A tryptophan in a surface loop marks one side of this site on a DUF4265 domain-containing protein from Hyphomicrobiales. Beside it lie strands bearing leucines, a methionine and a phenylalanine, then a helix with charged side chains. The starting design, a 91-residue minibinder, lays its first helix across this surface. Every structure and change in binding described here comes from computation, not measurement.

Target: MARRLVKVVFELDSRDWHGHGGELLWAAPVLAEHGGTHFQIENSPFFVTGIGHLDVVKAQPTENSTIYLFEKIVTRGGHSTYMLLAEEQSPKFGIYWSFLEAKGCSYESTHIKLSMGDRLLLSVDVPPSANLLEAYDILKQGEADGTWMFQEGYAHQA

Starting binder: RFRATWELEKDDETGERTVYVRLPFFGVIAEFVAETDDEDEDRAMIAEILLLLRFEKRKLLERRARGEPLDLEKRYGPAISLNVYPNPDAQ

Each step makes replacements in the incumbent, the best binder so far, and is compared with it.

The predicted effect of E48D+L52V on binding is neutral. Both positions lie in the binder's first helix. E48 rests on target L114 and S115 and hydrogen-bonds to the serine twice, once through its backbone. The shorter aspartate keeps just one bond, and valine gives up the leucine's contact with target M149. These losses appear tolerable, but the starting design stays the incumbent.

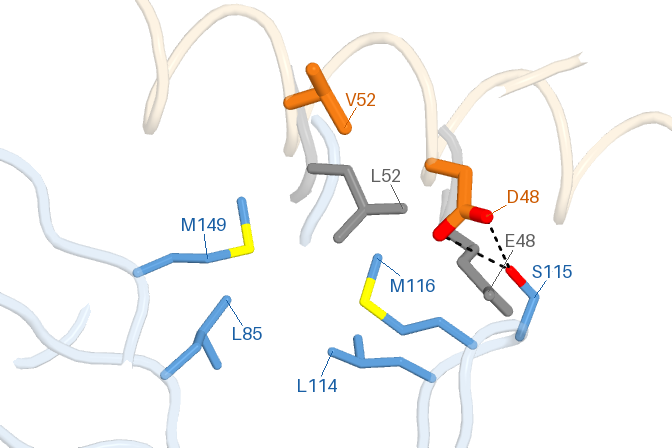
E48D+L52V near target L114, S115 and M149, with old side chains gray, new ones orange and target residues blue. These views use one predicted model apiece and draw its polar contacts as dashes; the text counts only contacts that most of the models share.

E48H+K59H against the incumbent: predicted binding favors the incumbent. The variant finds no reliable placement on the target. Histidine may be a poor substitute for the carboxylate at target S115, or for the helix lysine lying against target E143.

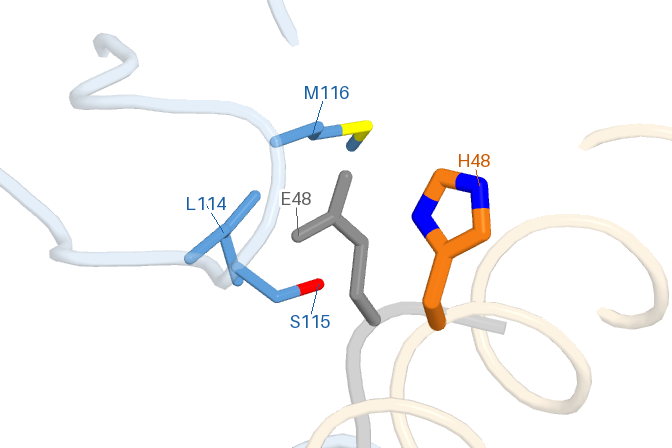
E48H beside target L114, S115 and M116.

R43N+R75L is worth a look, because it impairs predicted binding. Binder R43, in the helix, only grazes target S14 and R15, and R75, in a loop, grazes target M149. Neither new side chain holds a contact. Binder W6 also loses its hydrogen bonds and packing with target R15, so the cost may be indirect.

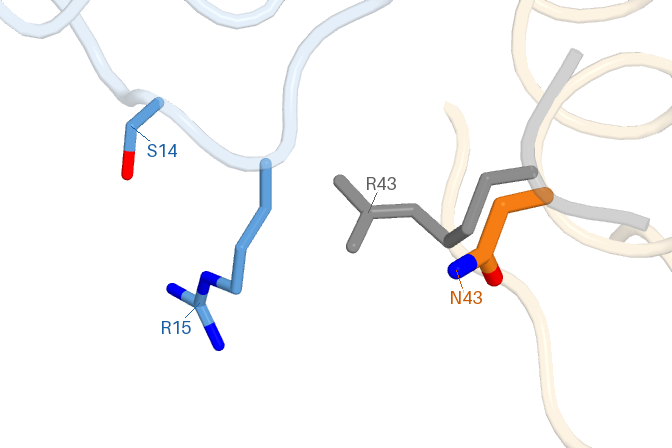
R43N near target S14 and R15.

For the E48W+E56F variant, predicted binding deteriorates sharply. No dependable complex emerges. Two helix glutamates become bulky aromatics: one at target S115, where tryptophan cannot reproduce the carboxylate's hydrogen bonding, and one against target M149. Crowding at either is plausible.

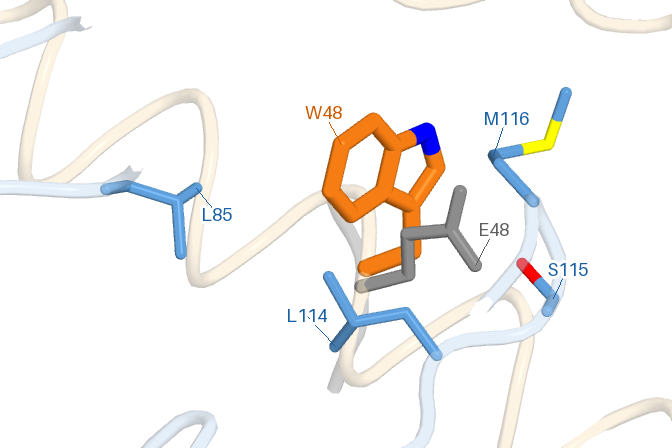
E48W among target L85, L114, S115 and M116.

With W6Y+F55Y, modelled binding comes out weaker than the incumbent's. W6, on the binder's first strand, holds target R15 by hydrogen bonds and packing, and tyrosine keeps none of this. Binder F55 projects from the helix into a largely hydrophobic patch of target M83, L84, L85, L121, M149, F150 and Q151. Y55 retains all but L121, so the lost hold on R15 looks the likelier cause, though the added hydroxyl could contribute.

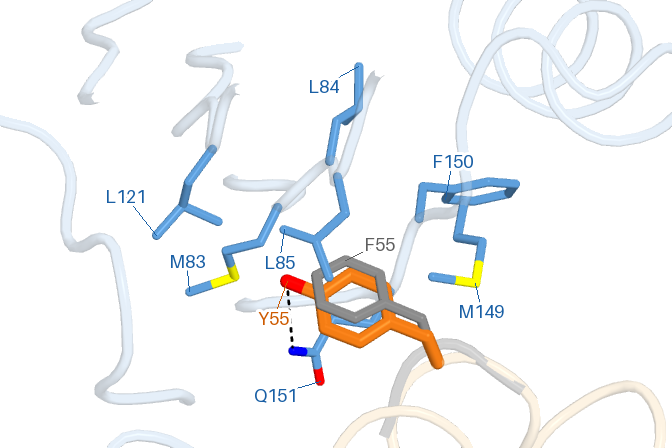
F55Y among target M83, L85, L121, M149, F150 and Q151.

The predicted effect of W6Q+E48V+R54H on binding is negative. The model cannot place this variant with confidence. It exchanges the tryptophan on target R15, the carboxylate on target S115 and the helix arginine that pairs with target D16 and leans on W17. With three anchors altered together, none can be singled out.

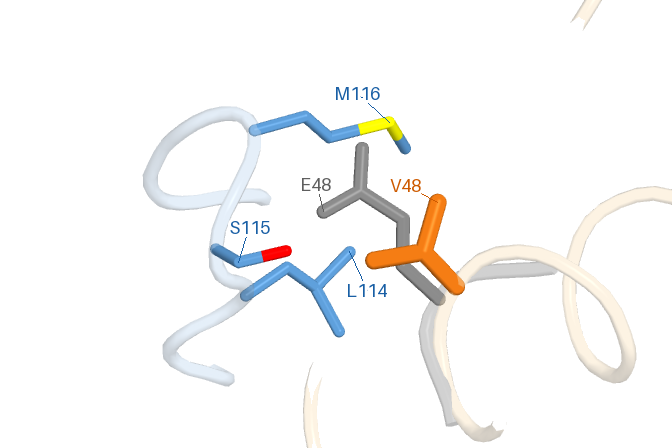
E48V beside target L114, S115 and M116.

F55I+R58L against the incumbent: a large predicted advantage to the incumbent. The variant's position on the target is uncertain. Isoleucine branches close to the backbone and may fit the hydrophobic patch poorly. One helical turn along, leucine cannot form the salt bridge that binder R58 makes with target E143 while lying on F150.

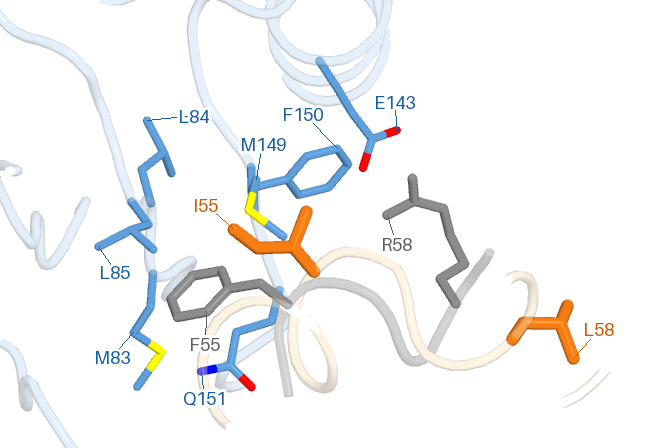
F55I+R58L, overlaid on the earlier design's pose, near target L85, E143, M149 and F150.

E48R+E56D merits attention, because it greatly impairs predicted binding. Again there is no trustworthy complex. Arginine puts a long, positive hydrogen-bond donor where an acceptor met target S115, and aspartate shortens the side chain that rested on target M149.

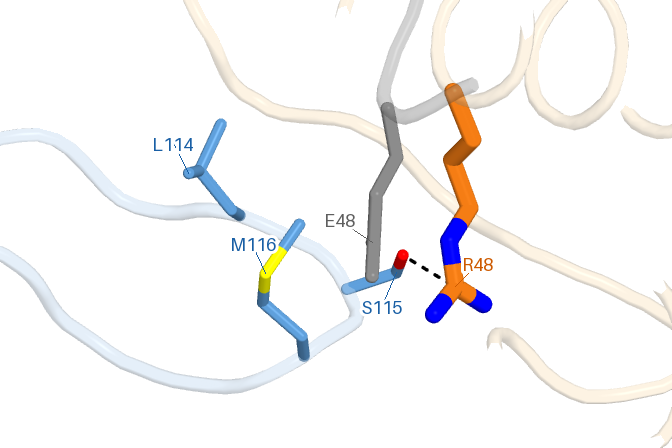
E48R beside target L114, S115 and M116.

For the K57Y+Y76F variant, binding is expected to improve. Neither binder position, 57 in the helix or 76 in a loop, touches the target consistently before or after. Binder R54 moves from target W17 to Q151, and the salt bridge from binder R3 to target D13 disappears. These contacts do not clearly explain the gain. The variant becomes the incumbent.

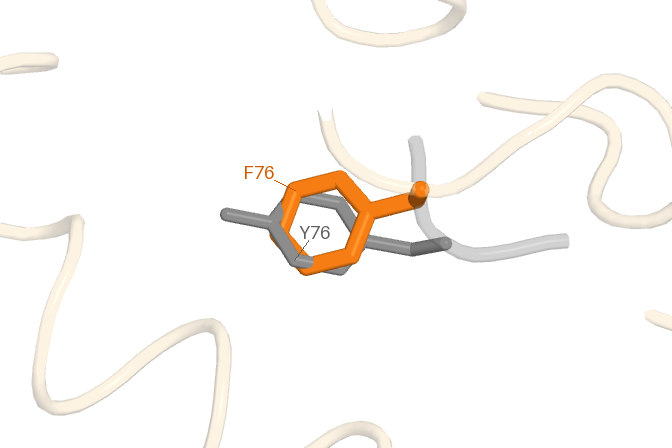
Y76F, with no target residue close enough to draw.

With A47G+P78F, modelled binding comes out stronger than the incumbent's. Removing the helix alanine's methyl group leaves only a slight touch on target W17, and the loop's new F78 has no steady partner. Meanwhile, binder R43 gains a hydrogen bond to the backbone of target D16, and binder F76 settles on target M116. The replacements may let the helix and loop seat differently, and both are carried forward.

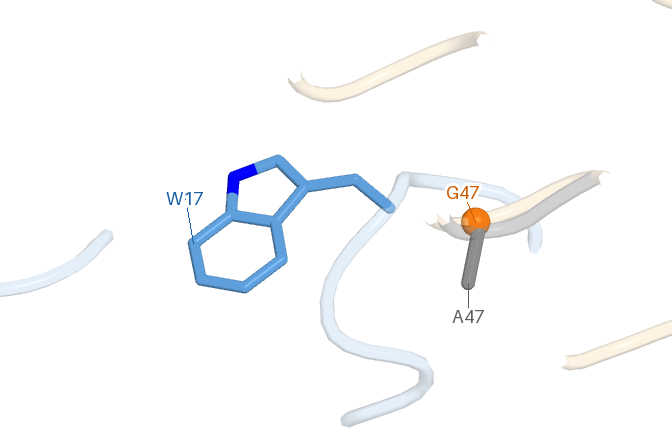
A47G beside target W17.

The predicted effect of M45Q+R75S on binding is strongly negative. Binder M45, in the helix, only skims target S115, but R75 by now packs against target M149. Neither smaller nor more polar substitute keeps a contact. Binder F76 also leaves target M116, and although binder L51 picks up target I112, the loop's weakened hold is a plausible cause.

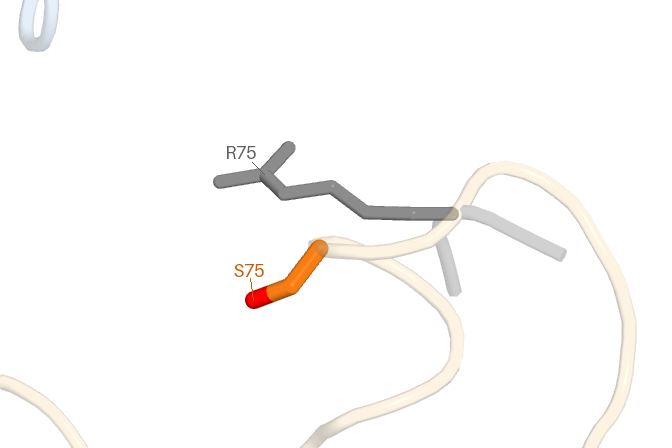
R75S, with the old binder overlaid on the new pose and no target residue close enough to draw.

F55R+R75F against the incumbent: the prediction heavily favors the incumbent. The variant has no convincing bound arrangement. Arginine would bring a charge into the hydrophobic patch around target L85, M149 and F150, which is probably costly, while the loop loses its arginine on target M149.

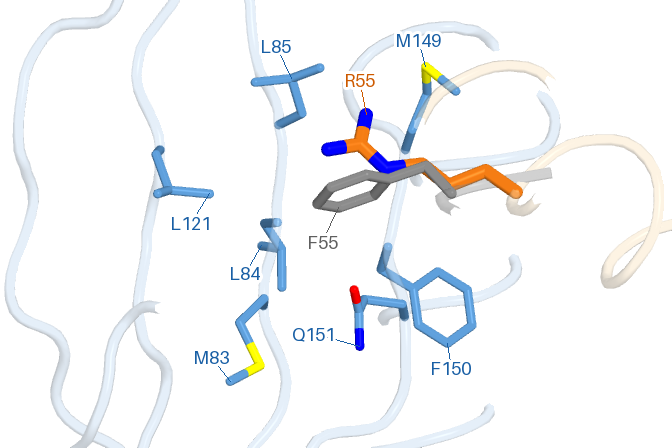
F55R, overlaid on the earlier design's pose, among target M83, L85, M149 and F150.

G27V+M45L+F55L is worth a look, because it improves predicted binding. V27, on the binder's third strand, stays clear of the target, and L45 skims target S115 as methionine did. L55 releases target M83 and L84 but keeps L85, M149, F150 and Q151. Around it, binder R54 gains a hydrogen bond to target Q151, K59 a salt bridge to target E143, and K74 a contact with target M149, while binder L51 leaves target L85. A smaller side chain at 55 may let these neighbors approach, but its share cannot be isolated. All three replacements enter the incumbent.

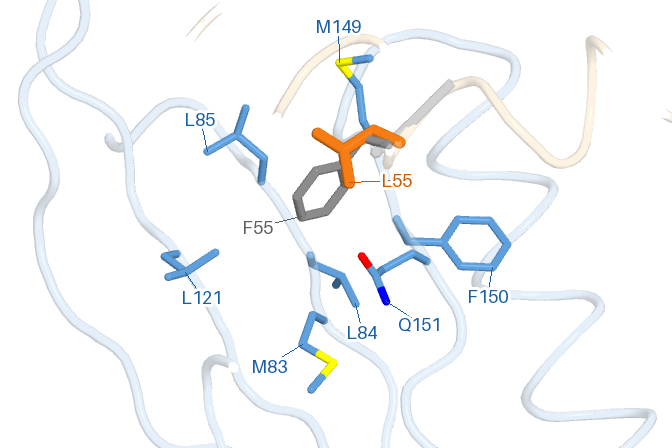
F55L among target M83, L84, L85, M149, F150 and Q151.

For the L50I+R58N variant, binding is expected to deteriorate severely. In the binder's helix, isoleucine keeps the leucine's contact with target W17 but loses D16. Asparagine, short and neutral, gives up both the salt bridge to target E143 and the packing on F150. That looks the heavier loss, even though it removes a positive charge near target K140.

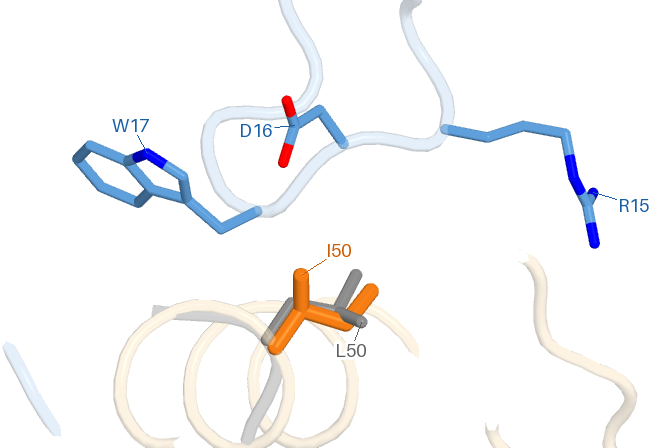
L50I beside target R15, D16 and W17.

With W6I+E48D, modelled binding comes out far weaker than the incumbent's. No reliable complex forms in the model. Isoleucine replaces the broad ring on target R15, and aspartate shortens the reach to target S115. Since E48D was tolerated earlier, suspicion falls on W6I, though the binder has changed since and the two losses may compound.

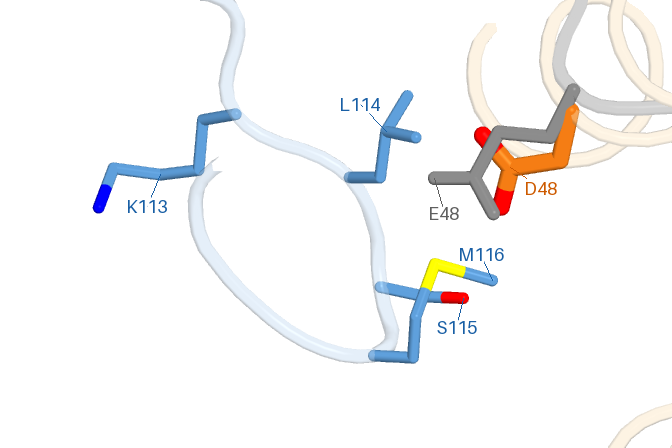
E48D, overlaid on the earlier design's pose, near target K113, L114, S115 and M116.

The best design overall carries G27V+M45L+A47G+F55L+K57Y+Y76F+P78F. It is predicted to bind far better than the start, with a confidently modelled interface.

Final binder: RFRATWELEKDDETGERTVYVRLPFFVVIAEFVAETDDEDEDRALIGEILLLLRLEYRKLLERRARGEPLDLEKRFGFAISLNVYPNPDAQ

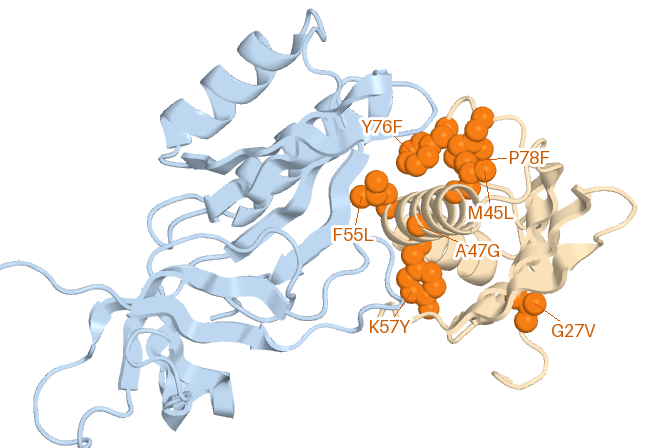
The whole final complex, target pale blue and binder pale orange, with side chains that differ from the start as orange spheres.

The predictions favor a helix with a hydrophobic center and polar anchors around it, though replacements always came in groups, so each preference is an inference. The center is binder L50 and L51 on target W17, with L51 also reaching L114, and position 55 on target L85, M149, F150 and Q151. Leucine or phenylalanine suits 55, whereas variants with tyrosine, isoleucine or arginine there fare worse.

Around this core, the models favor tryptophan at binder position 6 against target R15, and glutamate at 48 to hydrogen-bond with target S115. Aspartate at 48 is at best tolerated, and aromatic, aliphatic or positive substitutes are best avoided. Long basic side chains serve elsewhere on the helix: binder R43 meets the backbone of target S14 and D16, R54 meets target D16 and Q151, and R58 and K59 pair with target E143. Every variant that shortens one of these is predicted to lose ground.

The binder's loop completes the final interface, with K74 on target E143 and M149, F76 on target L85, M116 and M149, and F78 on target M116. The predictions favor keeping those aromatic rings along with the neighboring R75, since every variant that replaces this arginine falls behind.